Researcher: The target is an N-acetyltransferase from Actinomycetes: MEPSSRASGVRLLHDDDRDRYVALDGDEVVGVLYYGDEPSEEPTVRDLRSTVVAPERNGEGIGSTLVRFALDDVRRRGLMARPTCWFVRGWIQRHRVYADLLAEPSRERTQADPDDERNETL

The starting minibinder is: SEEEEERERRRLLRALRALRAAFQRINPEQAEQVKHNIEDMRRNRFSLEEMAEMFEIMSMFYERALAQ

The two are predicted to dock like this:
């Protein structure tokens, strides 16, 4: 079986006017990745803020395809990225080839958030 | 402006009404995904326009899913 990332007939579009990347199946929107740019940093940081995929298409790789498209666009434009979206954060952990684009880890929750268990295999 | 803000509020309310109708029929995993997206919007301080767009997209997605 081939991966379905491109074979699902999904077309990708950068909707620059609305700060988003869009996945289309024909004329139908099936996924969106919304961002915001922080131009006060050099290079500009593109904050990847929210990812939504049509739930009946979950597991087809549309979210992964959107994130990859966005990060490739960030690289092409000479920007950096910040993954504040929960999905993008997890995705980059599995695709470390894109880690060079990360601005700086926010370290926003380094204080003791997940210290509630004894981390014995859990 | 106030007129633009009022228009975006009405847009947001329509989208929320539609999403609420679908939300009563989606499964728990889908509901959790919606919750995550709302938390992301709140944490990132989305504007009224941004929230309206996101709720419109979510409501469209879940209405389509339920129609299948």
């Amino acid at each position: 079986m081939e991966p379905s990332s491109r074979a699902s007939g999904v077309r990708l579009l950068h909707d620059d006017d609305r700060d988003r990347y869009v996945a289309l199946d024909g004329d139908e929107v099936v996924g969106v990745l919304y961002y915001g740019d922080e131009p006060s940093e050099e290079p500009t940081v593109r904050d990847l803020r929210s990812t939504v995929v049509a739930p009946e298409r979950n597991g087809e790789g549309i979210g992964s395809t959107l994130v990859r498209f966005a990060l490739d666009d960030v690289r092409r434009r000479g920007l950096m990225a910040r993954p504040t979206c929960w999905f993008v954060r997890g995705w980059i952990q599995r695709h470390r080839v894109y880690a060079d684009l990360l601005a700086e880890p926010s370290r926003e929750r380094t204080q003791a958030d997940p210290d509630d268990e004894r981390n014995e295999t859990l | 402006s106030e007129e633009e803000e009022e228009r975006e509020r009405r847009r947001l309310l329509r989208a929320l009404r539609a999403l609420r109708a679908a939300f009563q029929r989606i499964n728990p995993e889908q509901a959790e995904q919606v919750k995550h997206n709302i938390e992301d919007m709140r944490r990132n301080r989305f504007s009224l326009e941004e929230m309206a767009e996101m709720f419109e997209i979510m409501s469209m997605f879940y209405e389509r899913a339920l129609a299948q």

Modeller: All structures and outcomes here are computed predictions, with no experimental check.

Researcher: The first variant makes N44E and F61Y. Binder N44 has a backbone hydrogen bond to target R49, while F61 lies across target V29, V30 and V52 through P55. What happens?

Modeller: It ranks far worse than the start. No reliable pose emerges, so there are no contacts to explain why, and neither mutation can be singled out.

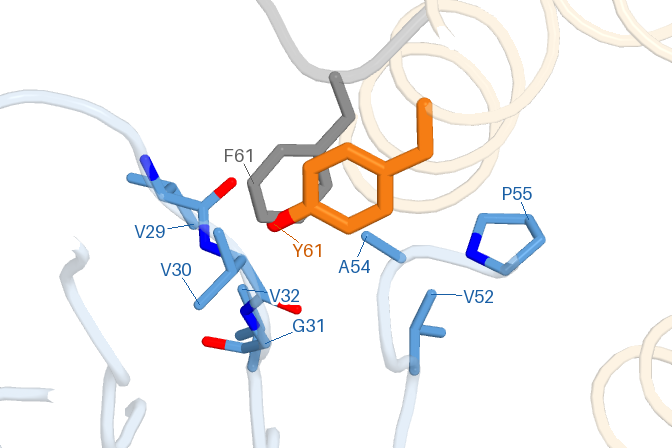
F61Y near target V29, V52 and P55, with the old side chain gray, the new one orange and target residues blue. Each close-up shows one of several predicted models, with close polar atoms joined by dashes; the text goes by what most predictions agree on, which may be fewer bonds.

Researcher: What about N44S and F61T, at those same positions in the starting design?

Modeller: That ranks far better and becomes the running best. S44 rests against target R49, and T61 against P55 alone. The binder shifts: its Q33 bonds to target V53's backbone and its E53 pairs with target R20, though its R64 loses some contacts. The smaller side chains may let the helices settle differently.

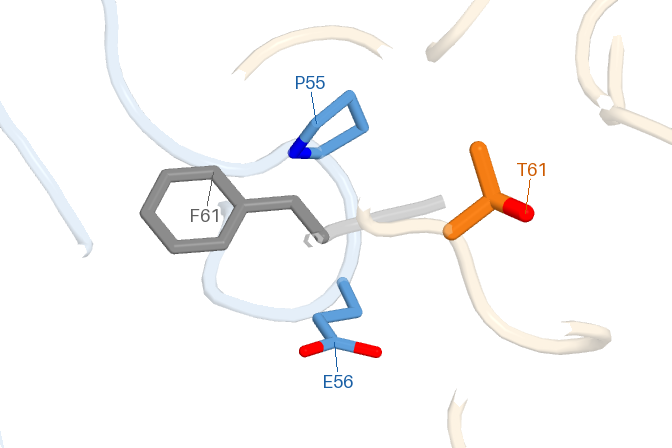
F61T beside target P55 and E56.

Researcher: Building on that, how do E29L and E49D fare? Binder E29 has no stable partner, and E49 forms a salt bridge with target R18.

Modeller: They rank worse and are dropped. Neither new residue holds a contact, and binder M60 parts from target E56. Aspartate keeps the charge but may be too short to reach R18.

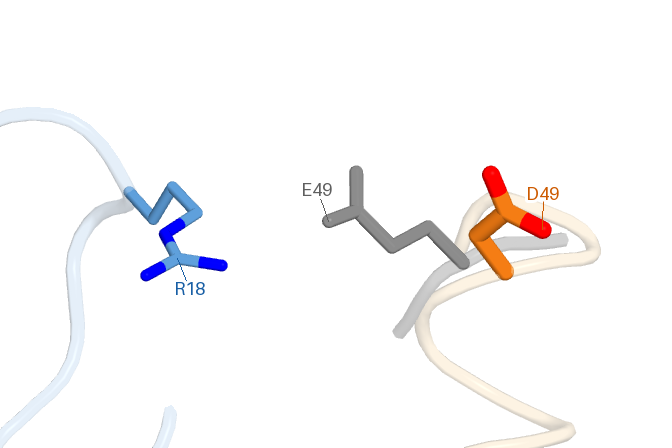
E49D beside target R18.

Researcher: And E50S with I57T? Binder E50 touches target Y34, while I57 sits in a valine-rich target patch including V29, V32 and V52.

Modeller: The variant ranks far worse, so the running best stands. It cannot be placed reliably on the target. A small, polar threonine plausibly suits that hydrophobic patch poorly, but E50S may also contribute.

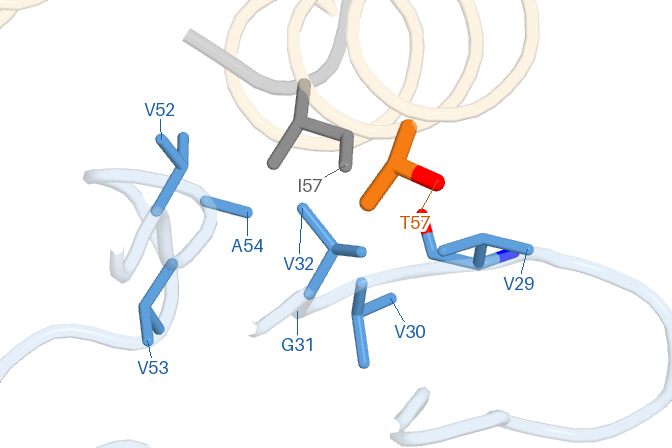
I57T with target V29, V32 and V52.

Researcher: Next come Q30M, H36R and T61W. Binder Q30 and T61 touch target P55, Q30 also bonding to its backbone, and H36 leans on target W86.

Modeller: Together they are predicted to improve binding, and all are carried forward. M30 still touches P55, without the bond, and R36 stays on W86. W61 covers target V30 and V52 through P55 and bonds to V29's backbone. In the shifted pose, binder S44 bonds to target D47. Tryptophan's broad ring and NH donor seem well suited here, though its effect is not isolated.

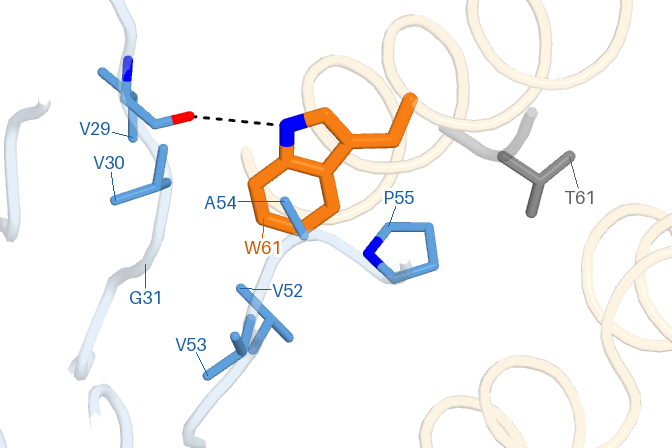
T61W with target V29, V30 and V52 through P55.

Researcher: What do K35A, N37L and E39M do? Binder N37 grazes target S50, T51, V52 and W86, and the others have no lasting contact.

Modeller: They rank far worse and are discarded. L37 only brushes S50 and V52, while A35 and M39 stay unengaged. The binder moves, and its D40 leaves target T84, C85 and W86. Leucine may be a poor neighbour for the polar groups around target S50 and T51.

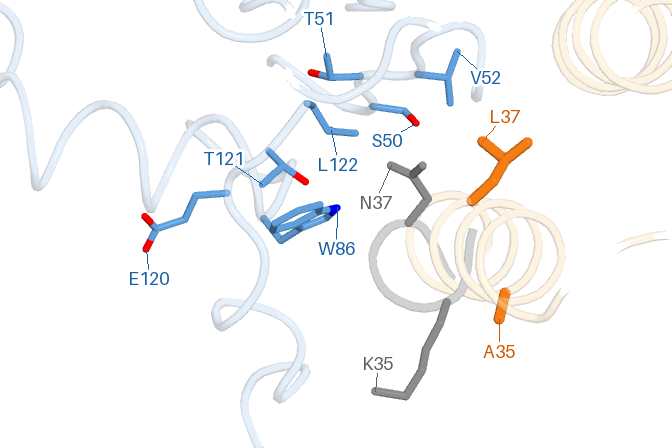
N37L and K35A with target S50, T51, V52 and W86.

Researcher: Consider E50N and E53D. Both binder glutamates touch target Y34; E50 pairs with target R49, and E53 with R18 and R20.

Modeller: This ranks better and takes over as the running best. Both stay against Y34. N50 hydrogen-bonds to R49, while D53 keeps the R20 salt bridge and adds a bond to Y34. Binder N37 and D40 also gain bonds to target S50. The shorter polar side chains may allow a closer fit against this strand surface.

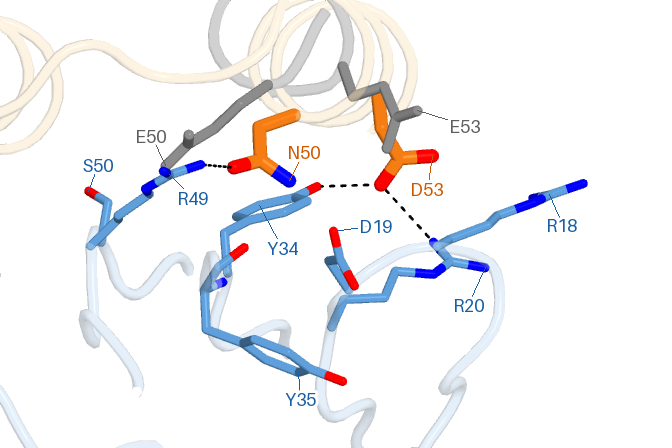
E53D and E50N among target R18, R20, Y34 and R49.

Researcher: How about F46L with M54F? Binder F46 rests on target R49 and S50, and M54 on Y34 and V52.

Modeller: The pair is predicted to impair binding greatly and is not kept. F54 retains methionine's contacts, but L46 trades S50 for Y34. Binder D40 and S44 lose their bonds to target S50 and D47, suggesting that redistributing bulk disturbs the nearby polar contacts.

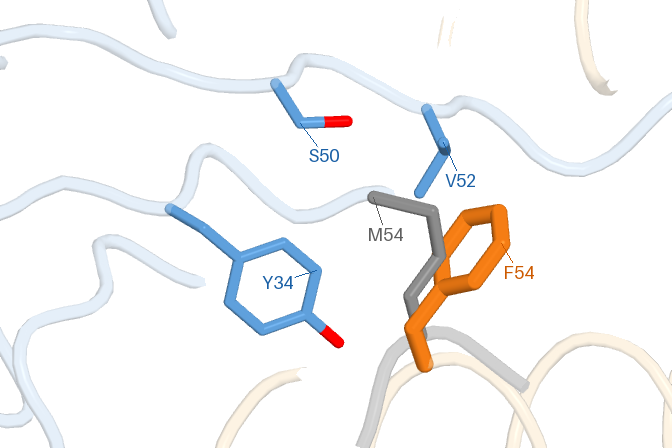
M54F with target Y34, S50 and V52.

Researcher: Then R42L and S44A? Binder R42 has no regular partner, while S44 bonds to target D47 and touches T84.

Modeller: They rank far worse, leaving the running best in place. L42 stays free, A44 meets target R49, and the pose changes, taking binder M30 off target P55. Alanine has no hydroxyl to offer D47, which may loosen the binder's loop.

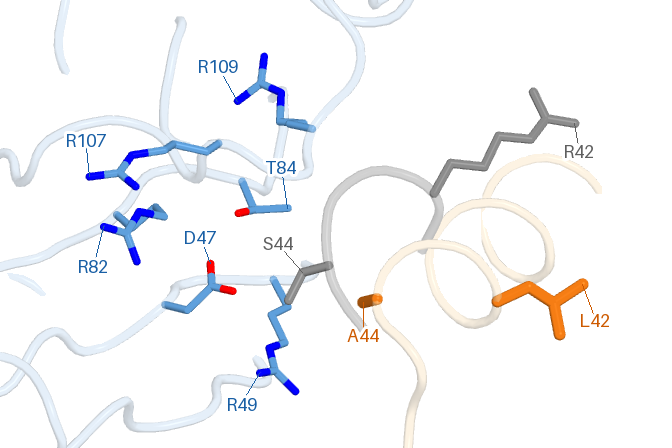
S44A and R42L with target D47, R49 and T84.

Researcher: Suppose those positions take R42Q and S44D, along with E29Q, where the binder just skims target N58.

Modeller: That also ranks far worse and is set aside. The glutamines gain no contacts, and D44 puts a negative charge beside target D47. Exchanging a hydrogen bond for repulsion is the likely cost.

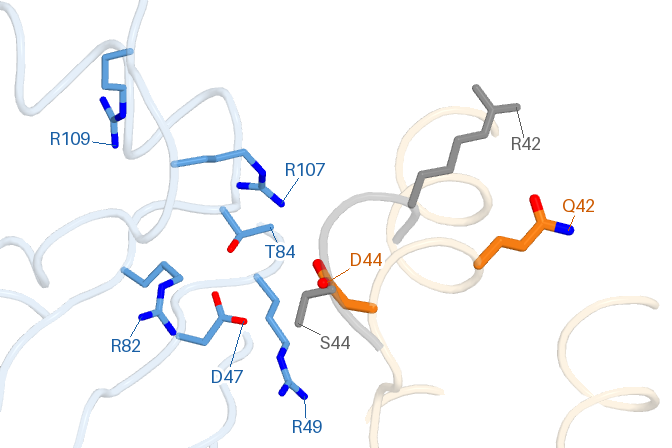
S44D and R42Q with target D47, R49 and T84.

Researcher: What follows from E32D and M58E? Binder E32 forms a salt bridge with target R118, and M58 touches V52.

Modeller: Predicted binding is about unchanged, and the running best stays. D32 loses the bridge, while E58 still reaches V52, perhaps through its methylene groups. That bridge appears dispensable.

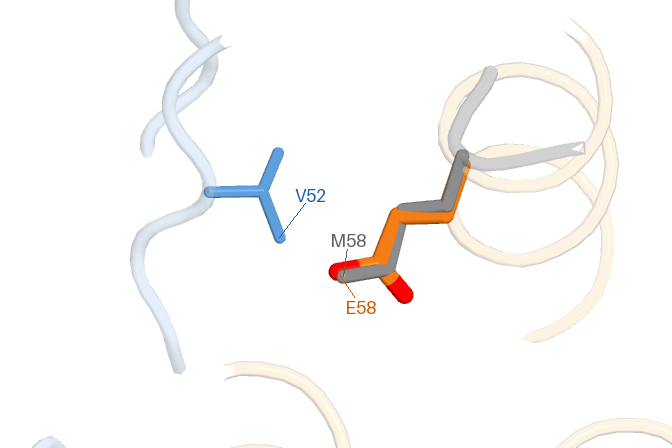
M58E beside target V52.

Researcher: And K35E with S44P? Binder K35 lacks a consistent contact, and S44 is the partner of target D47.

Modeller: The variant ranks far worse and is dropped. E35 remains unengaged. P44 lies against target D47, R49 and T84, but proline cannot donate a hydrogen bond and restricts the backbone, either of which could matter.

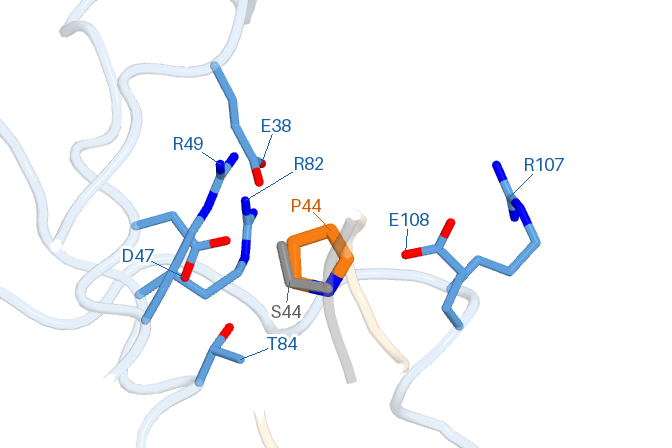
S44P among target D47, R49 and T84.

Researcher: Take F46M, S47G and E49K. Binder F46 contacts target R49 and S50, S47 brushes R49, and E49 rests on target R18.

Modeller: They are predicted to impair binding sharply, so none is retained. M46 swaps S50 for target Y34, G47 still brushes R49, and K49 only grazes target D17 and R18. Binder D40 loses S50, as in the F46L variant, hinting that phenylalanine supports that contact. Lysine's positive charge near R18 may add to the cost.

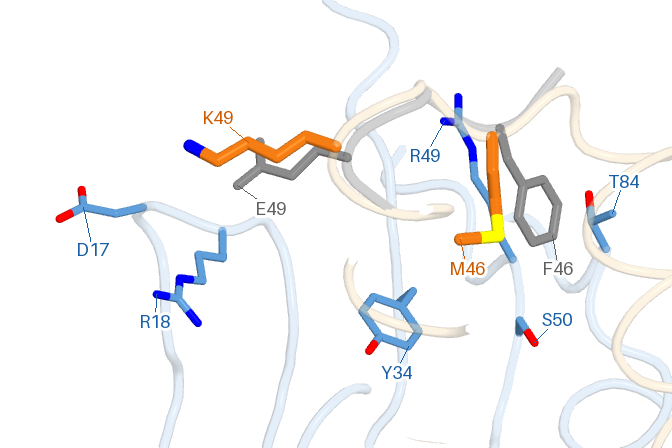
F46M and E49K with target R18, Y34, R49 and S50.

Researcher: What about R42H and M58L, changing the binder's unpartnered arginine and a methionine on target V52?

Modeller: They rank about level with the running best, which stays. H42 finds no partner and L58 keeps V52. Since glutamate also fits, position 58 seems permissive.

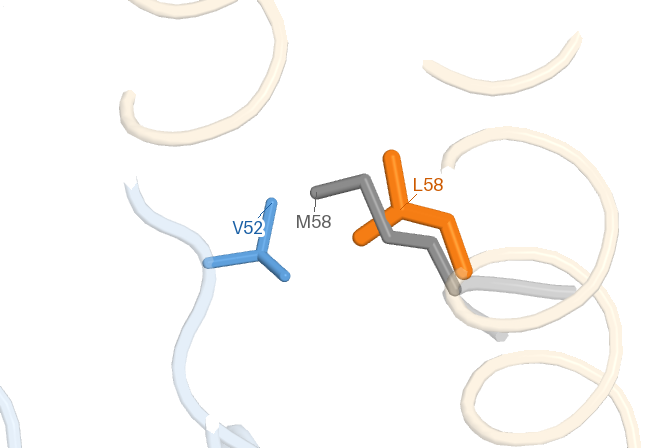
M58L beside target V52.

Researcher: How do Q33I, R42M and I57T compare? Binder Q33 bonds to target V53's backbone and touches V52 and L122, R42 is free, and I57 contacts target V29.

Modeller: They rank far worse and are not adopted. I33 keeps only L122, M42 stays free, and T57 merely skims target Y34. Isoleucine cannot replace glutamine's side-chain hydrogen bond, and threonine offers less hydrophobic surface, so either could be responsible.

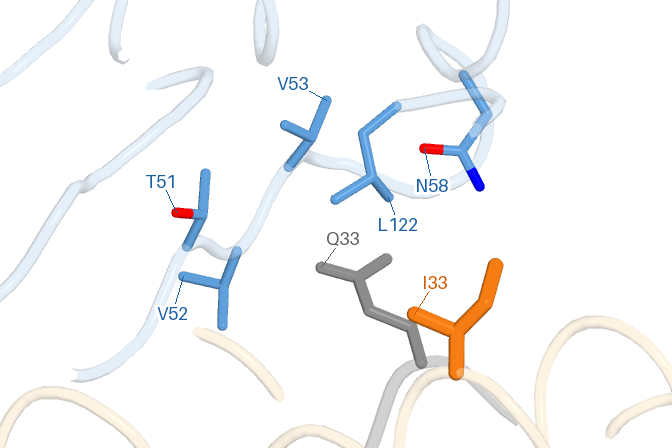
Q33I with target V52, V53 and L122.

Researcher: And R36A, E39K and R45K? Binder R36 lies on target W86 near the like-charged R118, E39 is near target D115, and R45 grazes target R49.

Modeller: The variant ranks worse and is left behind. A36 still touches W86, K39 has no stable contact, and K45 still grazes R49. Relieving the like charges may not offset a smaller surface against W86 and the loss of binder N50's bond to R49.

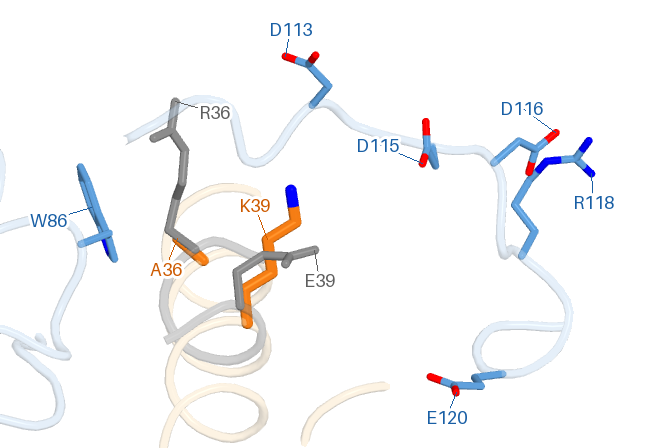
R36A and E39K with target W86, D115 and R118.

Researcher: What about R36H at that W86 contact, together with D40E? Binder D40 bonds to target S50 and W86's backbone and touches C85.

Modeller: The ranking is much the same, so neither is carried forward. H36 stays on W86 and E40 preserves both hydrogen bonds, suggesting room for either acidic side chain.

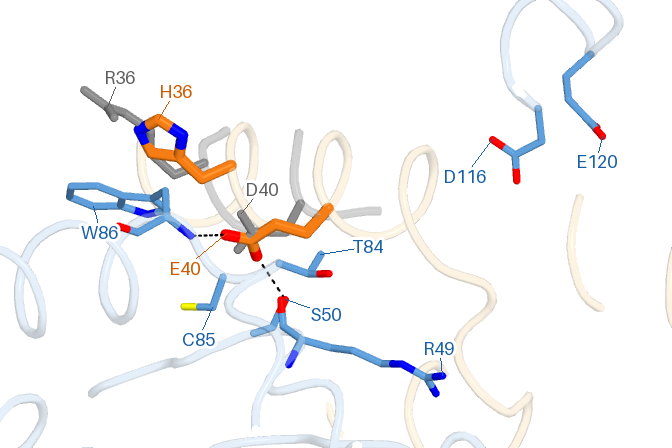
D40E and R36H with target S50, T84, C85 and W86.

Researcher: Which design is best overall?

Modeller: The one carrying Q30M, H36R, S44 in place of N44, E50N, E53D and F61W, which ranks far better than the start and has a confidently predicted interface: SEEEEERERRRLLRALRALRAAFQRINPEMAEQVKRNIEDMRRSRFSLENMADMFEIMSMWYERALAQ

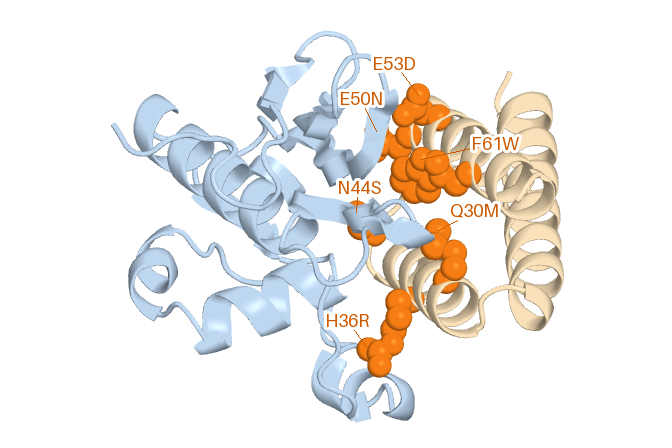
The final complex, with the target pale blue, the binder pale orange and side chains that differ from the start as orange spheres.

Researcher: What does this target want from a binder?

Modeller: The predictions favor hydrophobic cover for the target's V29, V52 and P55 patch, supplied by binder W61, I57, M54 and M30. Alongside it, they favor short polar side chains: binder S44 for target D47, and N50 and D53 for target R49, Y34 and R20. Binder Q33, N37 and an acid at 40 supply further hydrogen bonds, with F46 against target R49 and S50, E49 by target R18, and arginine or histidine at 36 on target W86.

Because the mutations come in groups, individual roles remain inferences. Binder positions 32, 42 and 58 look tolerant. The predictions argue against an acid, alanine or proline at 44, threonine at 57, hydrophobic replacements at 33 or 37, and giving up the ring at 46.